# Mutating an antibody Fv against a nucleotidyltransferase domain protein

The target is the polymerase beta nucleotidyltransferase domain-containing protein from Candidatus Taylorbacteria.

Target sequence: MMNFGLSEENTQTILETIRPYKEIEQAVIFGSRAMGNFKPTSDIDIALKGNISQTVINKIWGFLNDEAPRFPYKVDVLDYNAISNAELRKYIDTYGKVFFDRAKH

Starting Fv, with each chain numbered sequentially: VH: EVKLVESGGGLVQPGGSRKLSCAASGFTFGDYGMAWVRQAPGKGPEWVAFIRRKGVKKYYADTVTGRFTISRENAKNTLYLEMSSLRSEDTAMYYCARELEPLYSHGIYAYWGQGTSVTVSS VL: DVVMTQTPLSLPVSLGDQASISCRSSQSLLSFIGINDLHWYLQKPGQSPKLLIYKASNRASGVPDRFSGSGSGTDFTLKISRVEAEDLGVYFCSQSRTWPVTFGGGTKLEIK

Structure prediction before any mutation:
């Protein structure tokens, strides 16, 4: 599938960060990387689907932004079910790209 | 309650070296990203370097890359800036700054020390 | 680097006046999720900067409600509804959307 402008190593970093949390059913990339109009320095915008605690959202955000080695990107991580902005939710539903799906493993 | 105290400044000749320290108290130091921000007389602040809370990721302004090293000792509640190959353009008040929150506030500096002055003069 | 341009450079006021300070960025500061990474600081004479407003419109803890921030994208405004003596000093905007973090050159709020 499309790599969203990310190397295989950086893609695996995201997947390996998300995979241990069983409550995460899907991960959806959105924003410029899903649209294909990104720059090399563009954020990575991720919406997580499942019954996910804020503690898990915070841990994923903290690792990807603060700790992951050789991972230079600024990452937005949202709980899909906690999104209050209806326009953003519709955008994610319409244009977001699933890049992790626990049901397919 | 939050307190940041910089030290280690002073007069130094061009090409010289300095190590600045920032002693932190009143909060859990290892939970926060920290920065050095400098300000030359009559100028706006200039961000110098940033270190994430665990000390793994570090970021530098182009003007200091290769000459300055940011580091932290979380067990000692201390932030450092090692400066080498100093130039007259490095003359400034150097501030230690703490991010607003442990998460989601990169580049937002809620608490600043009083600064330590570095003067690079021949 | 993102250039931050402030106007005016100096803003003389009388106490009790409303003051308005402009900040313009060379690139949009609006994230895809709708957050503007634009912040305002006040530096009083002889002091270090203090955070006033973060993410365009949120007041930092302890900041009076006479301070308000507005704007989006590239154009931002700080307003002081009734200037008091403790509000005098130099105001800086900054952006944290893109590394490196950058600051404006400042606006000096001073008595006429």
């Amino acid at each position: 599938m499309m790599n969203f402008g990310l190397s295989e190593e950086n893609t695996q970093t995201i997947l390996e960060t998300i995979r241990p949390y069983k409550e995460i059913e899907q991960a959806v990339i959105f924003g410029s990387r899903a649209m294909g109009n990104f720059k090399p320095t563009s954020d990575i915008d991720i919406a997580l689907k499942g019954n996910i605690s804020q503690t898990v959202i915070n841990k994923i955000w903290g690792f990807l932004n603060d700790e992951a080695p050789r991972f230079p990107y600024k990452v937005d991580v949202l709980d899909y079910n906690a999104i209050s902005n209806a326009e953003l939710r519709k955008y994610i539903d319409t244009y977001g790209k699933v890049f992790f799906d626990r049901a397919k493993h | 309650e939050v307190k940041l105290v910089e030290s280690g400044g002073g007069l130094v000749q061009p090409g010289g070296s300095r190590k600045l320290s920032c002693a932190a108290s009143g909060f859990t130091f290892g939970d926060y990203g920290m920065a050095w921000v400098r300000q030359a007389p009559g100028k706006g602040p200039e961000w110098v370097a940033f270190i994430r809370r665990k000390g793994v990721k570090k970021y530098y302004a182009d003007t200091v890359t290769g000459r300055f090293t940011i580091s932290r000792e979380n067990a000692k509640n201390t932030l450092y800036l090692e400066m080498s190959s100093l130039r007259s353009e490095d003359t400034a008040m150097y501030y230690c700054a703490r991010e607003l929150e442990p998460l989601y506030s990169h580049g937002i500096y809620a608490y600043w020390g009083q600064g330590t002055s570095v003067t690079v003069s021949s | 680097d993102v250039v931050m341009t402030q106007t005016p450079l100096s803003l003389p006021v009388s106490l009790g006046d409303q003051a308005s300070i402009s900040c313009r960025s060379s690139q949009s500061l609006l994230s895809f999720i709708g957050i503007n990474d634009l912040h305002w600081y006040l530096q009083k004479p002889g002091q270090s900067p203090k955070l006033l407003i973060y993410k365009a419109s949120n007041r930092a803890s302890g900041v009076p409600d006479r301070f308000s921030g507005s704007g989006s994208g590239t154009d931002f405004t700080l307003k002081i509804s009734r200037v008091e003596a403790e509000d005098l000093g130099v105001y800086f905007c900054s952006q944290s959307r893109t590394w490196p973090v950058t600051f404006g050159g400042g606006t000096k709020l001073e008595i006429k």

All structures and binding effects here are computed rather than measured, reflecting how a structure prediction model judges the interface.

## Step 1: Light D37Y

Light D37, in CDR-L1, forms a salt bridge with target K74. Does D37Y sacrifice binding strength?

Prediction: No, strength is preserved. The tyrosine only grazes target K74 and D76. Since the charge pair disappears at no clear cost, it probably contributes little. The starting Fv remains the working design.

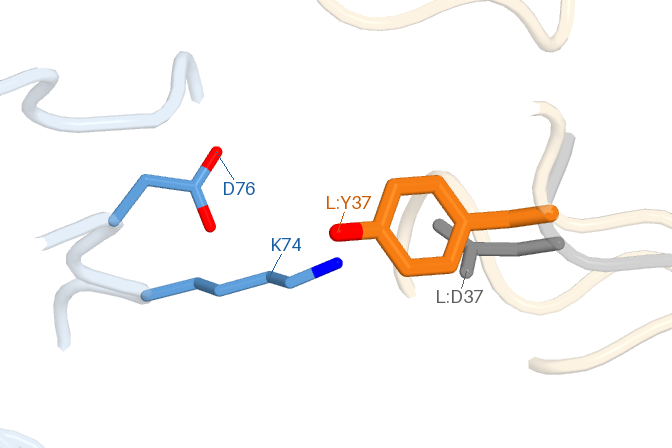
Light D37Y beside target K74 and D76, with the old side chain in gray, the new one in orange and target residues in blue. These views use one predicted model apiece and draw its polar contacts as dashes; the description keeps to bonds found in a majority of the models.

## Step 2: Heavy Y104E

Heavy Y104, in CDR-H3, hydrogen bonds to target N58 and rests against target W61. Which binds more strongly, Y104E or the working design?

Prediction: The working design binds more strongly, and it stays. The variant cannot be placed reliably on the target, so its contacts are unknown. Glutamate can accept hydrogen bonds, but a charged group is probably a poor substitute for a ring lying against tryptophan.

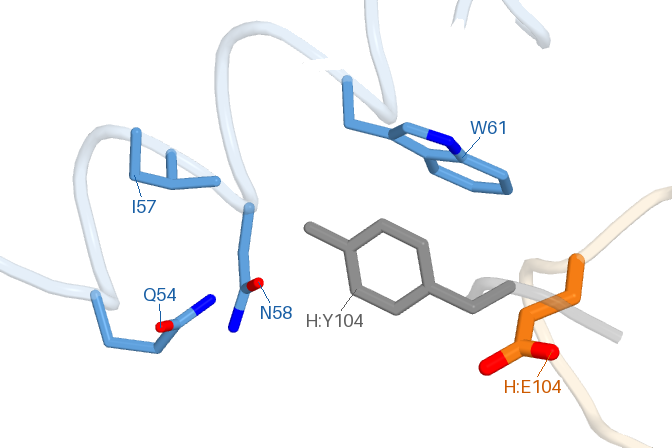
Heavy Y104E with target Q54, I57, N58 and W61.

## Step 3: Heavy Y104R

Arginine now replaces the same heavy tyrosine, the partner of target N58 and W61. Does Y104R favor or disfavor binding?

Prediction: It disfavors binding and is dropped. The modelled complex is again too uncertain to interpret. Arginine can stack on tryptophan in principle, but both charges do worse here, which suggests that the loss of tyrosine matters more than the sign of the charge.

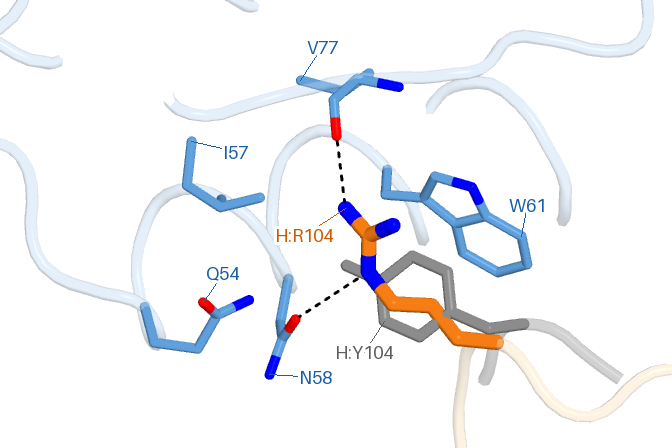
Heavy Y104R with target Q54, I57, N58, W61 and V77.

## Step 4: Light F32W

Light F32, in CDR-L1, nestles against target F30, G31 and Y91. What is the binding verdict on F32W?

Prediction: Unfavorable, with weaker binding, so light F32 stays. No dependable arrangement emerges for the variant. Tryptophan keeps the aromatic character, but its larger ring system may not fit where phenylalanine lies close to a glycine and its aromatic neighbors.

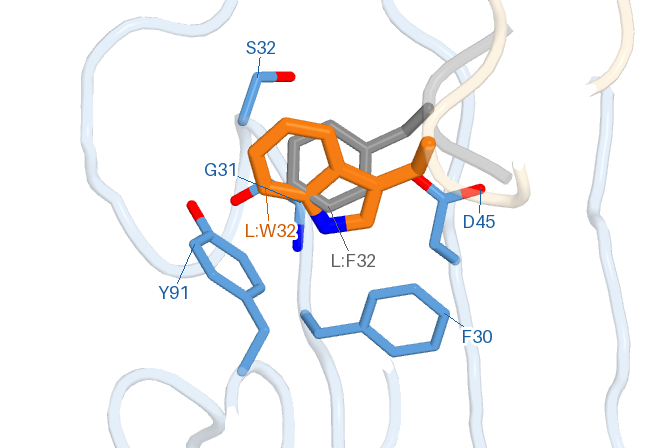
Light F32W with target F30, G31, S32, D45 and Y91.

## Step 5: Light W99Y

Light W99, in CDR-L3, has no consistent contact with the target. Does W99Y cost any binding strength?

Prediction: No, strength improves greatly, and light W99Y enters the working design. The tyrosine makes no lasting target contact either, so direct contacts do not explain the gain. One possibility is that a smaller ring lets the neighboring loops settle more favorably.

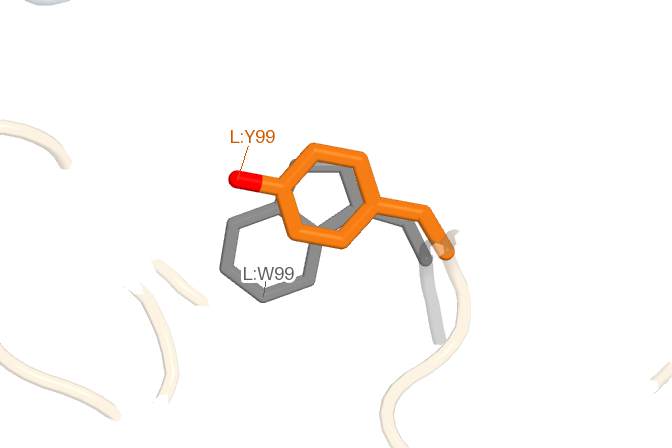
Light W99Y, with no target residue near enough to be drawn.

## Step 6: Light D37Y

With light Y99 in place, light D37 only brushes target K74. How does D37Y rank against this working design?

Prediction: The working design binds more strongly and keeps its aspartate. The tyrosine makes marginal contact with target D76, while contacts shift elsewhere. Heavy R53 loses its salt bridge to target E67, and heavy H106 loses its hydrogen bond to target D66 and its contact with target N65.

In exchange, heavy R52 meets target N65 and hydrogen bonds to its backbone, and heavy H106 leans on target K74. These gains apparently fail to make up for the bonds lost at the target's acidic residues.

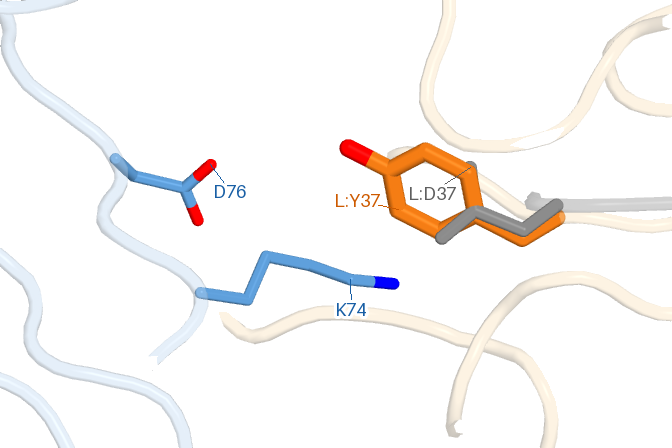
Light D37Y with target K74 and D76.

## Step 7: Heavy Y104R

Heavy Y104 still hydrogen bonds to target N58 and lies against target W61. Does Y104R help or hinder binding alongside light Y99?

Prediction: It hinders binding severely and is discarded. The variant has no trustworthy placement on the target. The preference for tyrosine over arginine thus appears to hold with either residue at light position 99.

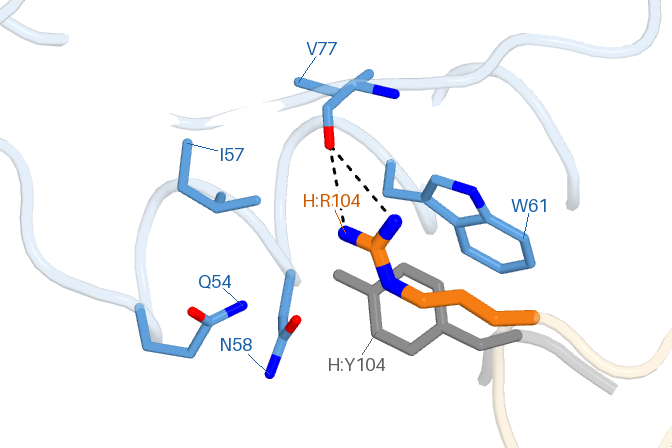
Heavy Y104R near target Q54, I57, N58, W61 and V77.

## Step 8: Heavy Y104W

This mutation puts a different aromatic residue where heavy Y104 meets target N58 and W61. What is the verdict on Y104W?

Prediction: Unfavorable, with much weaker binding, so the tyrosine stays. Tryptophan sits against target I57 and W61 but makes no hydrogen bond to target N58. Taken with the glutamate and arginine results, this suggests that the site needs both a ring and a well-placed polar group, a pairing that tyrosine supplies.

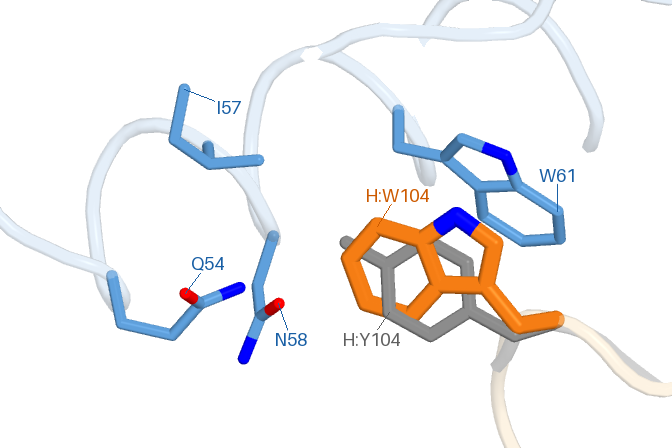
Heavy Y104W with target Q54, I57, N58 and W61.

## Step 9: Heavy K57Y

Heavy K57, in CDR-H2, hydrogen bonds to the backbone of target L64, N65 and F71, and lies along target N65, D66 and A68. Does K57Y give up binding strength?

Prediction: Yes, a great deal, and the lysine is retained. The variant's position on the target is unresolved. Lysine's ammonium group can donate hydrogen bonds to several carbonyls where a target helix ends, which a bulky ring with a lone hydroxyl is unlikely to reproduce.

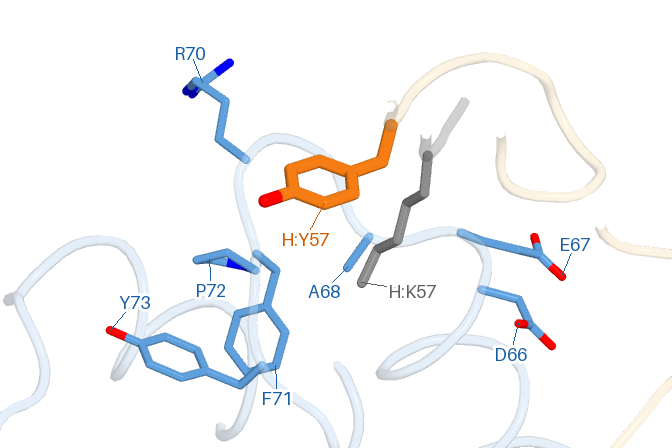
Heavy K57Y with target D66, E67, A68, R70, F71, P72 and Y73.

## Step 10: Light F32Y

In the working design, light F32 touches target F30, G31, L88 and Y91. Which is the stronger binder, F32Y or the working design?

Prediction: The working design, by a wide margin, so it is unchanged. Tyrosine contacts target G31, S32 and Y91 but no longer F30 or L88, and neighboring light I33 loses touch with target D76. The added hydroxyl seems to shift the ring away from its hydrophobic partners. As with tryptophan, a larger and more polar ring appears to fit poorly.

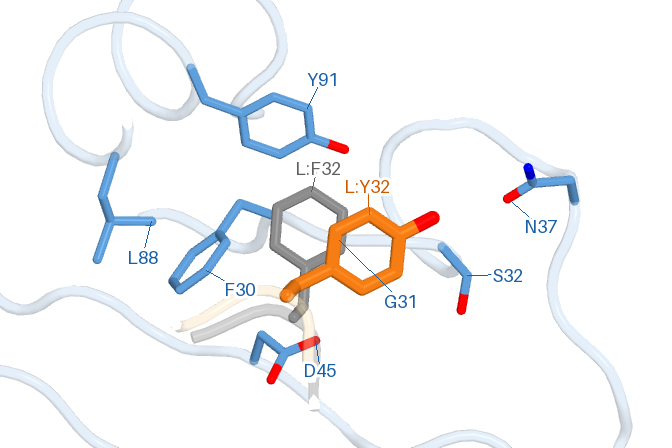
Light F32Y with target F30, G31, S32, N37, D45, L88 and Y91.

## Step 11: Heavy R52T

Heavy R52, in CDR-H2, presses against target D66 and forms a salt bridge with it. Does R52T favor or disfavor binding?

Prediction: It favors binding, and heavy R52T joins light W99Y in the working design. Threonine stays against target D66 and hydrogen bonds to its backbone. Heavy V56 gains contact with target E67, while heavy H106 loses contact with target N65.

The shorter side chain may let the loop sit more snugly. A salt bridge made by a long, flexible residue can be worth less than a compact fit.

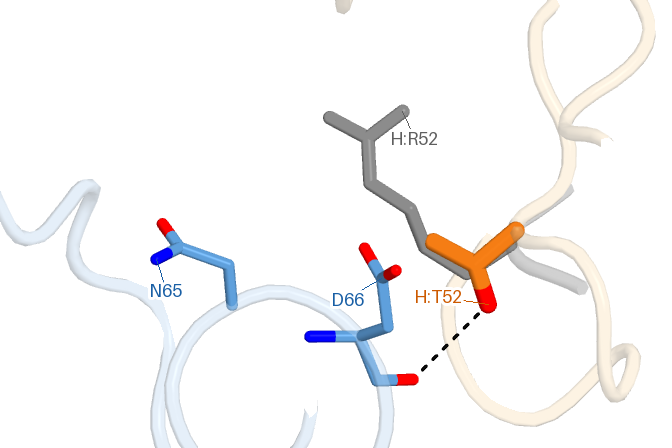
Heavy R52T with target N65 and D66.

## Step 12: Heavy T52N

Heavy T52 now touches target D66 and hydrogen bonds to its backbone. What is the binding verdict on T52N?

Prediction: Unfavorable, with far weaker binding, so threonine is kept. The complex is too uncertain to show what asparagine does. Being small and polar is evidently not enough. Asparagine's flat amide may offer neither threonine's hydroxyl geometry nor the charge and reach of arginine.

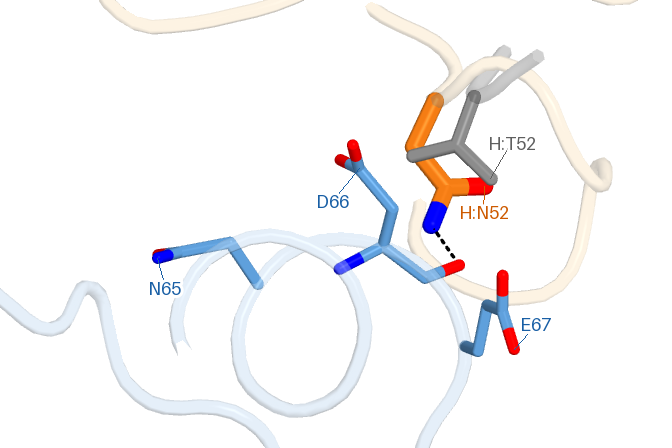
Heavy T52N with target N65, D66 and E67.

## Step 13: Heavy K57I

Heavy K57 still bonds to the backbone of target L64, N65 and F71, and rests along target N65 and D66. Does K57I sacrifice binding strength?

Prediction: Yes, the loss is large, and the mutation is dropped. No reliable binding geometry is found. Isoleucine's side chain cannot donate hydrogen bonds, so this result and the tyrosine one both point to lysine's flexible reach and charged tip as the likely requirement.

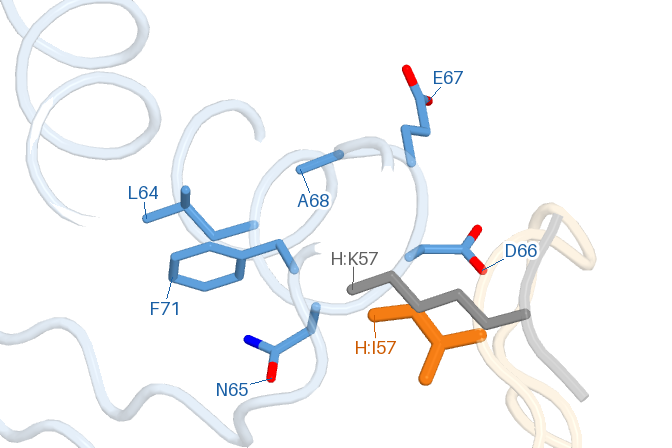
Heavy K57I with target L64, N65, D66, E67, A68 and F71.

## Step 14: Light D37Y

With light Y99 and heavy T52 both present, light D37 has no persistent target contact. Which binds more strongly now, D37Y or the working design?

Prediction: Neither, as they look equivalent, and the aspartate stays. The tyrosine just skims target D76, probably too lightly to matter. This mutation is neutral in two backgrounds and harmful in another, so its predicted effect depends on the rest of the antibody.

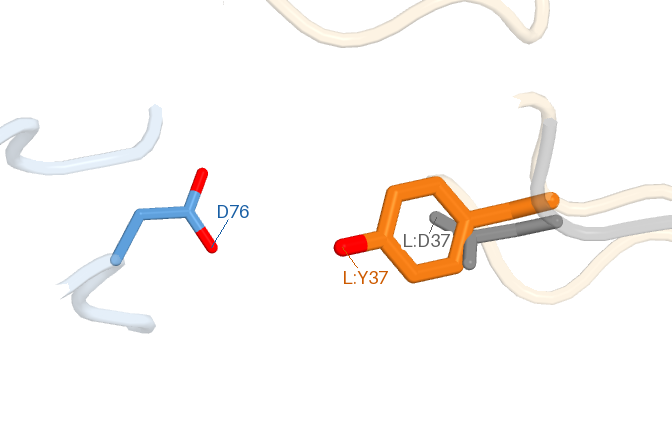
Light D37Y with target D76.

## Step 15: Light P100K

Light P100, in CDR-L3, does not engage the target in any sustained way. Does P100K work for or against binding?

Prediction: It does neither and is not carried forward. The lysine also finds no regular partner on the target. The loop seems to tolerate losing proline, and an added positive charge probably offers little unless it reaches an acidic group or a carbonyl.

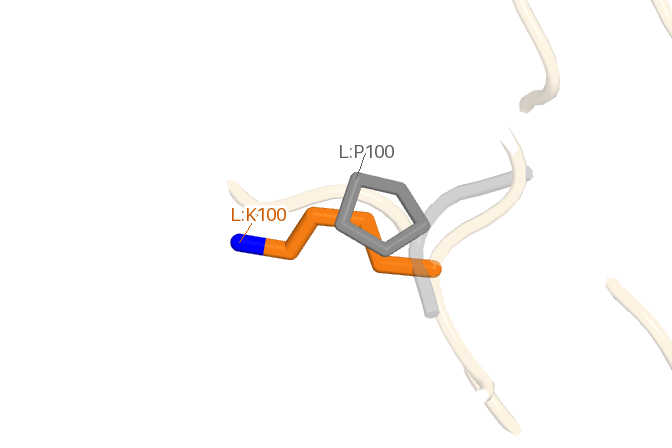
Light P100K, with no target residue close enough to appear.

## Step 16: Light A60Y

Light A60, in CDR-L2, makes no stable contact with the target. What is the verdict on A60Y?

Prediction: Indifferent, with no real change in binding, so alanine remains. Even the much larger tyrosine establishes no contact, suggesting that this position lies outside the binding surface.

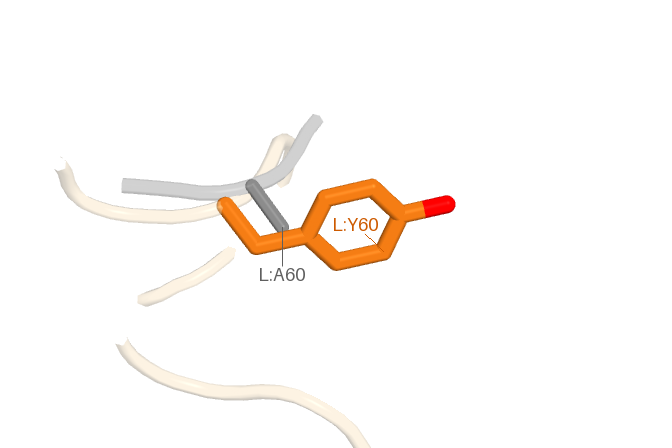
Light A60Y, with no target residue within drawing range.

## The resulting design

The best design overall is light W99Y + heavy R52T. It is predicted to bind far better than the starting Fv, and its interface is modelled with confidence.

Final sequence: VH: EVKLVESGGGLVQPGGSRKLSCAASGFTFGDYGMAWVRQAPGKGPEWVAFITRKGVKKYYADTVTGRFTISRENAKNTLYLEMSSLRSEDTAMYYCARELEPLYSHGIYAYWGQGTSVTVSS VL: DVVMTQTPLSLPVSLGDQASISCRSSQSLLSFIGINDLHWYLQKPGQSPKLLIYKASNRASGVPDRFSGSGSGTDFTLKISRVEAEDLGVYFCSQSRTYPVTFGGGTKLEIK

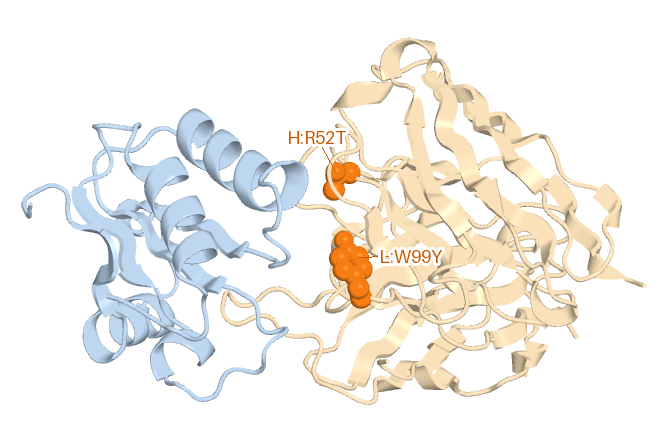
The whole final complex, with the target in pale blue, the binder in pale orange and the side chains of light W99Y + heavy R52T as orange spheres.

## What this target wants from a binder

Around target L64 to F71, the predictions favor positive charge and well-placed hydrogen bond donors. Heavy K57 bonds to the target backbone, heavy R53 pairs with target D66 and E67, and heavy K54 pairs with target E67. At heavy position 52, a compact threonine reaching the backbone of target D66 is preferred to arginine.

At target N58 and W61, they favor tyrosine at heavy position 104, which offers a ring and a hydrogen bond together. Heavy L103 and H106 also lie against target W61, and the histidine bonds to target D66.

At target F30, G31 and Y91, they favor phenylalanine at light position 32. Beside it, hydrophobic light I33 covers target F30, D76 and L78. Light R97 adds a salt bridge to target D43, and light S96 and R97 make backbone hydrogen bonds with target K74. Of these contacting positions, only heavy 52, 57 and 104 and light 32 are tested by mutation, so the other roles rest on the modelled structure alone.

Away from direct contact, the predictions strongly favor tyrosine over tryptophan at light position 99, but show no gain from light D37Y, A60Y or P100K. They argue against replacing heavy K57 with tyrosine or isoleucine, putting a charge or tryptophan at heavy 104, placing asparagine at heavy 52, and enlarging the side chain of light F32, even by a hydroxyl.